Design review of a nanobody against a DUF305 domain-containing protein from Geodermatophilaceae

The starting design was a 126-residue nanobody (VHH) that set all three of its CDR loops against a mostly helical face of the target, a DUF305 domain-containing protein from Geodermatophilaceae. Every structure and binding outcome described here was predicted by computation, and none was measured.

Target sequence: MAASVALSACSGGADPSSARSSTSVPAEATFNTADVTFAQSMIPHHEQAVEMADLVADRSTNPDVLDLAGRIQAAQGPEIDVLNGWLDSWGANNSDDTSGMAHSGMSGMMTEDDMSSLETASGVDFDRMWLQLMLEHHTGAVGMAQTEIADGEDPAAIALAQDIQSSQGAEITEMEQLLQSLSTQ

Starting nanobody: EVQLVESGGGLVQAGDSLRLSCTASGRTVLDFNVAWFRQAPGKEREFVSVIRVSFGSTDYADSVRGRFSISADSAKNTVYLQMNSLKPEDTAVYYCAVALIFLRGGYSDPDEYDHWGQGTQVTVSS

Structure prediction before any mutation:
Amino acid sequence: MAASVALSACSGGADPSSARSSTSVPAEATFNTADVTFAQSMIPHHEQAVEMADLVADRSTNPDVLDLAGRIQAAQGPEIDVLNGWLDSWGANNSDDTSGMAHSGMSGMMTEDDMSSLETASGVDFDRMWLQLMLEHHTGAVGMAQTEIADGEDPAAIALAQDIQSSQGAEITEMEQLLQSLSTQ
Amino acid sequence: EVQLVESGGGLVQAGDSLRLSCTASGRTVLDFNVAWFRQAPGKEREFVSVIRVSFGSTDYADSVRGRFSISADSAKNTVYLQMNSLKPEDTAVYYCAVALIFLRGGYSDPDEYDHWGQGTQVTVSS
């Protein structure tokens, strides 16, 4: 990847270029296109999850939904910072990469109409809609994480993808159970 | 576990209308995407229509758009397919199916659906 080699040499911050000057082919081959796509796609995905979670406090009284929304905010906000830091160090920050957005059906991203529907709902209707949309949203994140695990090269990005697959997989199971508990009302 | 029962099929003439019903038990249709598929003799199942019941949003196959209408009555736990201006090519067994989410993003793929009804026959004679 010729562009990534040039950008990694010019990136600010944590550029390891001093260690790279040895005779081996070290740091400039530490990431690939799959790592970049993962970070570029996951940032807007996480930003939307936080936006969805922000809607909960004023619209739900279900303590399990309130607790889950808080956990999503606490986990995903810091991950956005990590992902941006990698794009900075890789020199890949000019990204409205449409290839990530081209996967929106697989990514589980909400449309503006979906968000409008959430914003106008409250109570148990809000809880049901939020759980259904967040289930799709998490399923998309797990899919993107699986692609990174399979195709990525950067060890830190692969490790984050493994963490996302595990933690959001557990939250998918939790949301399926919560949704079913609402259907008995 | 959710169970689905279709009804309302029959023999009609071209140009007639029919309304199919899909009644769910065990779980509310509000939790699901609910779709109608149909299978003509010797053909694969094809997508007809879908509703996201909680949102009220709908979609249709091009072959039925403007003639068929999908709706839900959550109080009766039932999804309807109103079929107007029926044609001989609409002859098929009609199935309802439900999915919580679409793992591959495609509501027209029968493999995305978790539970299916037994089907109801619609025959349109010319």
């Amino acid at each position: 990847m010729a562009a990534s080699v040039a950008l990694s040499a010019c990136s600010g911050g944590a550029d390891p270029s001093s260690a790279r000057s040895s005779t081996s082919v070290p740091a400039e081959a530490t990431f690939n296109t799959a790592d970049v796509t993962f970070a570029q796609s996951m940032i807007p995905h996480h930003e939307q999850a936080v936006e969805m979670a922000d809607l909960v406090a004023d619209r739900s009284t279900n303590p399990d939904v309130l607790d889950l929304a808080g956990r999503i905010q606490a986990a995903q906000g810091p991950e956005i910072d990590v992902l941006n830091g990698w794009l900075d160090s890789w020199g890949a920050n000019n990204s409205d990469d449409t290839s990530g957005m081209a996967h929106s059906g697989m990514s589980g991203m909400m449309t503006e109409d979906d968000m409008s529907s959430l914003e106008t709902a409250s109570g148990v209707d809000f809880d049901r809609m939020w759980l259904q949309l967040m289930l799709e949203h998490h399923t998309g994140a797990v899919g993107m994480a699986q692609t990174e695990i399979a195709d990525g090269e950067d060890p830190a990005a692969i490790a984050l993808a493994q963490d996302i697959q595990s933690s959001q997989g557990a939250e998918i199971t939790e949301m399926e159970q919560l949704l079913q508990s609402l259907s008995t009302q | 576990e959710v169970q689905l029962v279709e009804s309302g099929g029959g023999l009609v003439q071209a140009g007639d209308s029919l309304r199919l019903s899909c009644t769910a038990s065990g779980r509310t249709v509000l939790d699901f995407n609910v779709a109608w598929f149909r299978q003509a003799p010797g053909k694969e199942r094809e997508f007809v229509s879908v509703i996201r019941v909680s949102f009220g949003s709908t979609d249709y196959a091009d072959s039925v758009r403007g003639r068929f209408s999908i709706s839900a009555d959550s109080a009766k736990n039932t999804v309807y397919l109103q079929m107007n201006s029926l044609k001989p090519e609409d002859t098929a067994v009609y199935y309802c199916a439900v999915a919580l989410i679409f793992l591959r993003g495609g509501y027209s793929d029968p493999d995305e659906y978790d539970h299916w009804g037994q089907g109801t026959q619609v025959t349109v004679s010319s």

Residues are numbered sequentially along each chain, not by an antibody scheme. In CDR1, R27 lay against target Q180 and T28 against target S183. Binder L30 rested on target R128 and shared a backbone hydrogen bond with target Q132, while binder D31 formed a salt bridge with the same arginine and touched target L179.

In CDR2, R52 paired with the target's acidic D114 and E136, S54 hydrogen-bonded to target Q132, and F55 sat on a patch formed by target S117, M129 and L133. From CDR3, I101 covered target L135, E136 and T139, and L103 also met that threonine. This design was the initial incumbent, the running best on which each variant was built and against which it was judged.

The first swap, T28->R, put a long, positively charged side chain in place of the CDR1 threonine that touched target S183. The variant ranked far worse. The arginine still reached S183, and binder L100 gained a contact with target L135, so the contacts did not explain the drop. Repulsion from the nearby target R128 was one possibility.

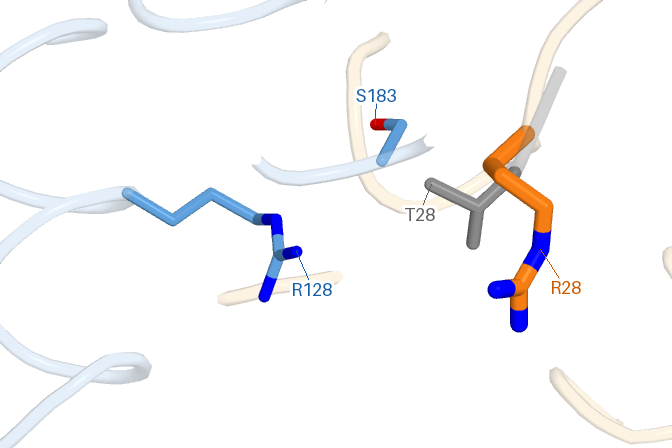
The T28->R swap near target R128 and S183, with the old side chain in gray, the new one in orange and target residues in blue. These views use one predicted model apiece and draw its polar contacts as dashes; the discussion ignores those that don't recur across predictions.

In CDR2, S54->D placed a carboxylate where the serine had hydrogen-bonded to target Q132. Predicted affinity fell sharply, and the nanobody could no longer be placed on the target with confidence. Aspartate is costlier to strip of water than serine, which may have mattered in a close polar contact.

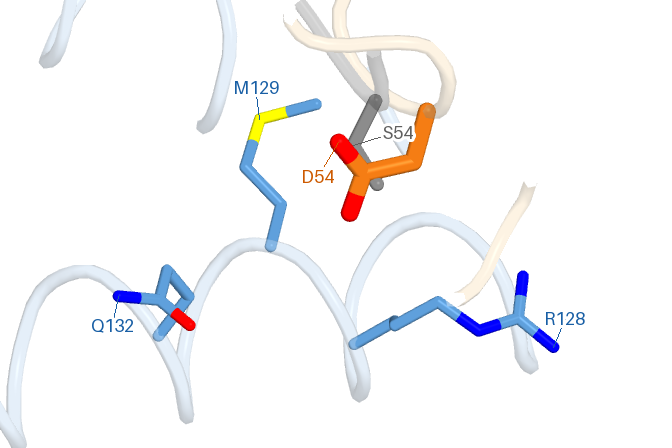
The S54->D swap beside target R128, M129 and Q132.

L30->G removed the side chain of the leucine that leaned on target R128 and shared a backbone hydrogen bond with target Q132. This was predicted to destabilize the complex severely. No reliable binding geometry emerged, perhaps because glycine both gave up the packing surface and made CDR1 more flexible.

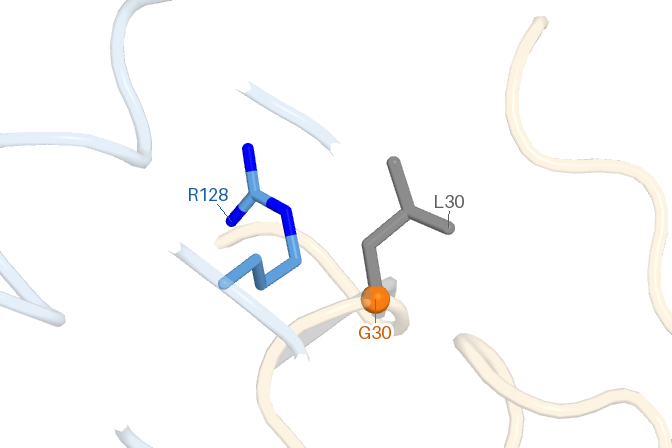
The L30->G swap next to target R128.

With S54->R, the small hydrogen-bonding partner of target Q132 became a long cation. The swap was predicted to be highly damaging, and the model did not settle on a convincing complex. Since aspartate had also fared badly, limited room or a dislike of any charge seemed more likely than a preference for one sign.

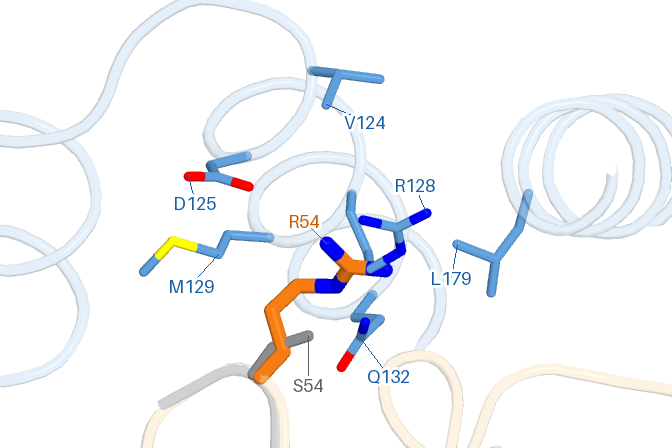
The S54->R variant laid onto the earlier design's pose, with target V124, D125, R128, M129, Q132 and L179.

R52->L exchanged the arginine that bridged target D114 and E136 for a shorter, nonpolar residue. The variant ranked far below the incumbent, and its position on the target was uncertain. Leucine cannot form salt bridges, so the swap probably left this acidic part of the target without a complementary charge.

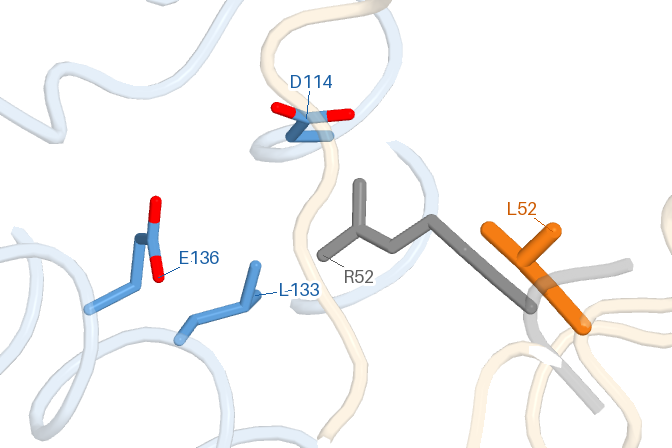
The R52->L swap among target D114, L133 and E136.

S54->Y kept a hydroxyl at the position that had bonded to target Q132, but moved it to the end of an aromatic ring. The change was predicted to be strongly deleterious and gave no trustworthy pose. Because tyrosine is neutral, charge alone could not account for the results at this position, and size became the simpler inference.

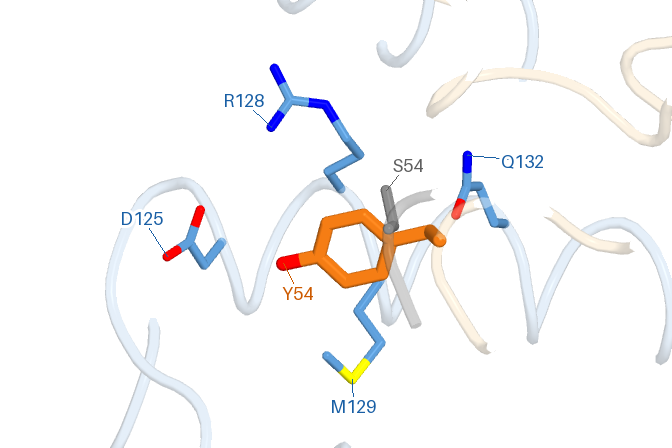
The S54->Y swap with target D125, R128, M129 and Q132.

Back in CDR1, T28->Y put the same aromatic side chain where threonine had met target S183. Predicted affinity fell, though less steeply than with arginine. The tyrosine lay against S183 and found no additional partner, so its bulk apparently bought nothing, but the contacts showed no clear cause for the loss.

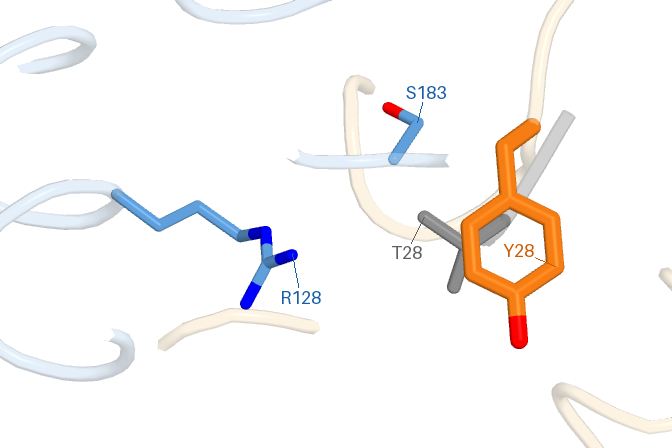
The T28->Y swap near target R128 and S183.

L30->V shortened the hydrophobic residue that touched target R128 and had a backbone hydrogen bond with target Q132. It ranked far worse than the incumbent. Valine retained both interactions, leaving no lost contact to blame. Its shorter reach and its branching next to the backbone may have made for a poorer fit.

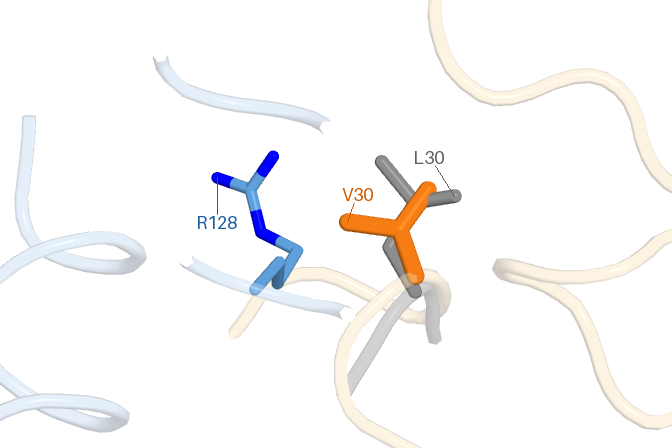
The L30->V swap next to target R128.

L30->F offered target R128 an aromatic ring in place of the leucine that had rested on it. Predicted affinity dropped steeply, and no dependable arrangement of the two proteins was found. Taken with glycine and valine, this suggested that the starting pose needed the particular shape of leucine, and that hydrophobicity alone was not enough.

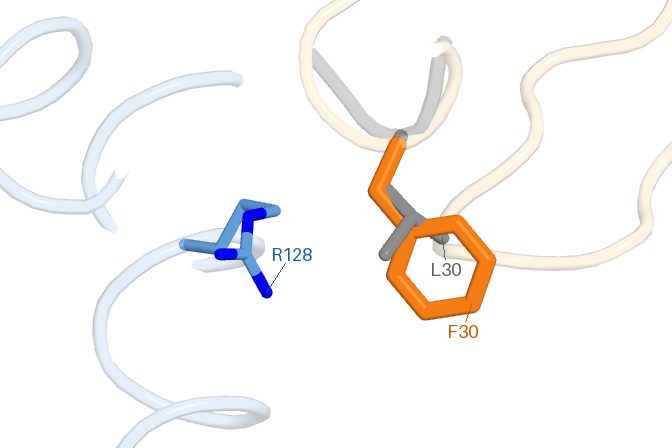
The L30->F swap next to target R128.

S54->H replaced the serine facing target Q132 with a ring able to donate or accept hydrogen bonds. This was predicted to destabilize the complex greatly, and the binding mode was left unresolved. Aspartate, arginine, tyrosine and histidine differ widely in chemistry but are all larger than serine, which pointed to a tight space against the target helix.

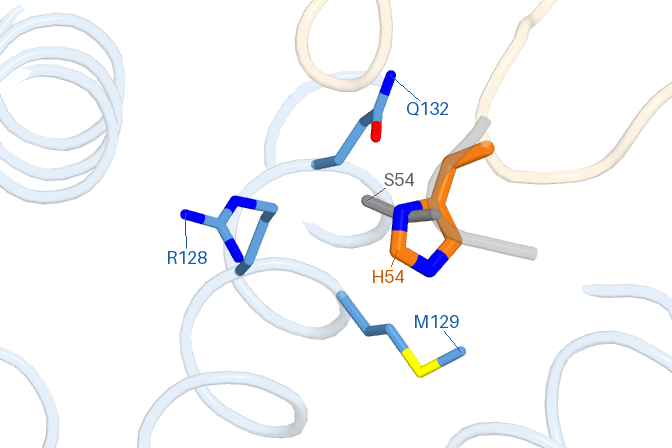
The S54->H swap beside target R128, M129 and Q132.

D31->L put a hydrophobic side chain in place of the aspartate that paired with target R128 and touched target L179. The variant ranked far worse and could not be positioned with any certainty. A plausible reading was that leucine surrendered the salt bridge without finding packing good enough to replace it.

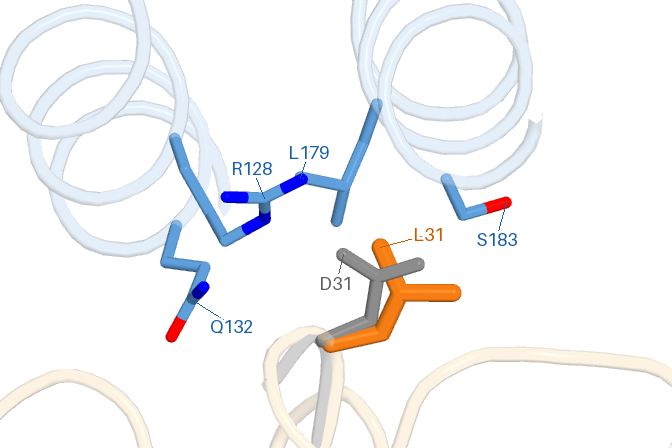
The D31->L variant laid onto the earlier design's pose, with target R128, Q132, L179 and S183.

T28->S trimmed a methyl group from the threonine lying against target S183. The swap was predicted to be deleterious. Serine made no consistent contact with the target, suggesting that the methyl group had helped this part of CDR1 reach the helix. The starting design remained the incumbent.

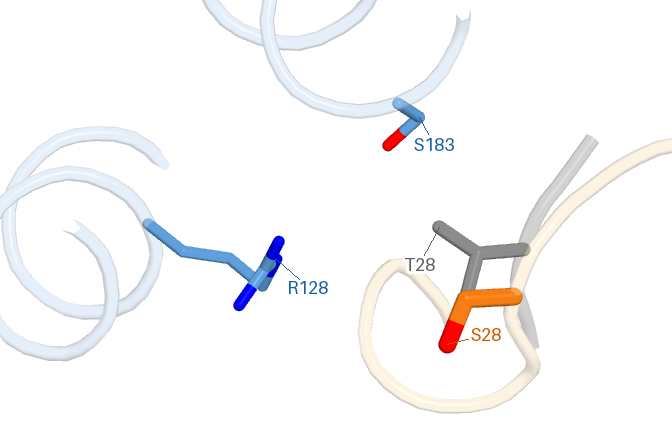
The T28->S swap near target R128 and S183.

In CDR3, L100->I moved the branch point of a leucine that only grazed target E136 and L179. Predicted affinity rose, and the variant became the incumbent. The isoleucine made a firmer contact with target L179, although the model lost the salt bridge from binder R52 to target D114 and the hydrogen bond from binder S54 to target Q132. Better nonpolar packing, or a loop steadied by the beta-branched residue, may have outweighed those losses.

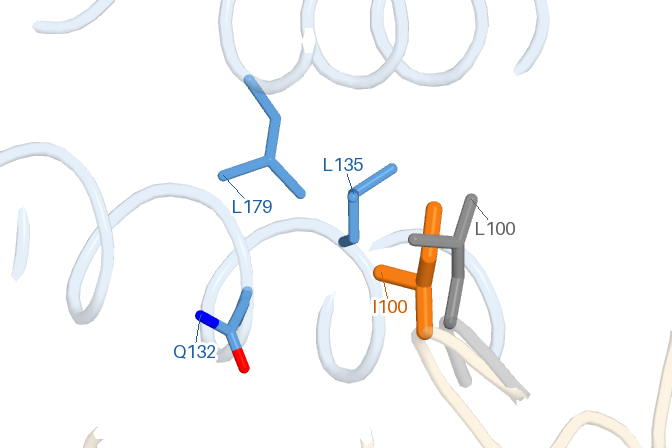
The L100->I swap with target Q132, L135 and L179.

On the design carrying I100, D31->I replaced the aspartate that formed a salt bridge with target R128 and lay against target L179. The swap was predicted to be beneficial and was carried forward into a new incumbent. The pose shifted, and I31 settled against target L135 and E176. Binder R27 left target Q180 for a salt bridge with target E176, and binder T28 gained contacts with both of those residues. Binder L30 lost its contact with target R128 and its backbone hydrogen bond with target Q132.

The gain probably came from this reseating of CDR1, which supplied nonpolar packing and a different charge pair. Simply removing the charge was an unlikely explanation, given how badly leucine had done here. However, leucine had been tried before I100 was present, so the shape of isoleucine could not be separated from the effect of that background.

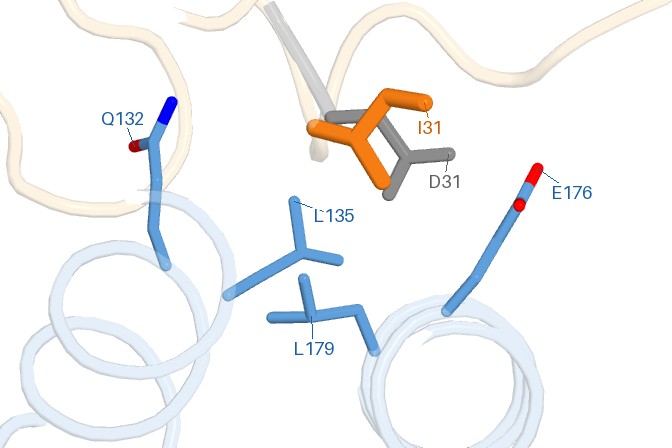
The D31->I swap, with the old binder laid onto the new pose, among target Q132, L135, E176 and L179.

T28->R was then tried in the shifted pose, where the threonine lay against target E176 and Q180. It was predicted to be severely damaging, and the incumbent stood. The arginine kept only the contact with Q180 and formed no salt bridge with E176. Elsewhere, binder F32, S54 and F55 lost the backbone hydrogen bonds with target Q132 that they had in the incumbent. The long side chain may have nudged CDR1 and CDR2 out of register, in keeping with a preference for compact threonine in either pose.

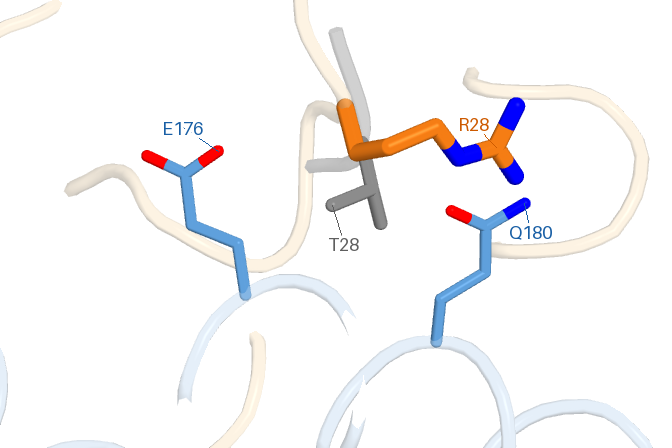
The T28->R swap beside target E176 and Q180.

The best design overall carried L100->I and D31->I. It ranked far better than the starting nanobody, and its interface was predicted with confidence.

Final nanobody: EVQLVESGGGLVQAGDSLRLSCTASGRTVLIFNVAWFRQAPGKEREFVSVIRVSFGSTDYADSVRGRFSISADSAKNTVYLQMNSLKPEDTAVYYCAVAIIFLRGGYSDPDEYDHWGQGTQVTVSS

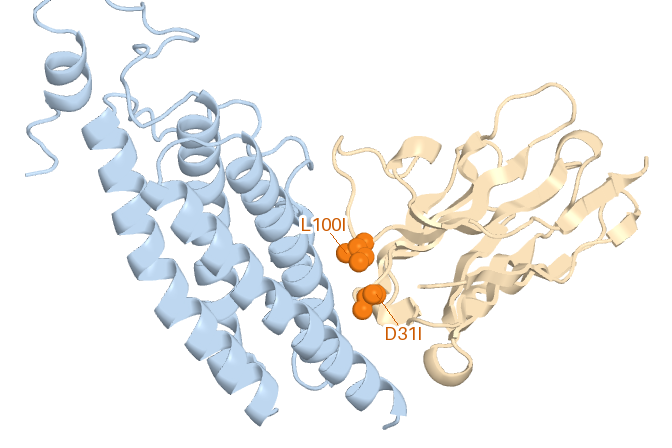
The whole final complex, with the target in pale blue, the binder in pale orange and the side chains that differ from the start, I31 and I100, as orange spheres.

The predictions favored a binder that combined compact hydrophobic packing with well-placed polar groups. Isoleucine was preferred at binder position 100 and, with that in place, at position 31. In the final model, I31 lay on target L135 and E176, while I100 sat with I101 on target E136 and T139, and binder L30 had taken over the contact with target L179. Binder F55 covered target D114, S117, M129 and L133, although neither it nor I101 was varied.

Acidic target residues were matched by binder arginines. R27, also never varied, paired with target E176. R52 bridged both target D114 and E136 in the final model, and the leucine result argued for keeping its charge. Binder N33 hydrogen-bonded to target E136, and binder F32, S54 and F55 engaged target Q132 through backbone hydrogen bonds. That close approach appeared to call for a small residue at binder position 54, where serine fitted against target R128 and Q132.

The predictions also favored keeping threonine at binder position 28 and leucine at 30, though positions 30, 52 and 54 were probed only in the starting pose. They weighed against larger or charged residues at 54, against either enlarging or trimming 28 and 30, and against treating leucine, isoleucine and valine as interchangeable on this surface.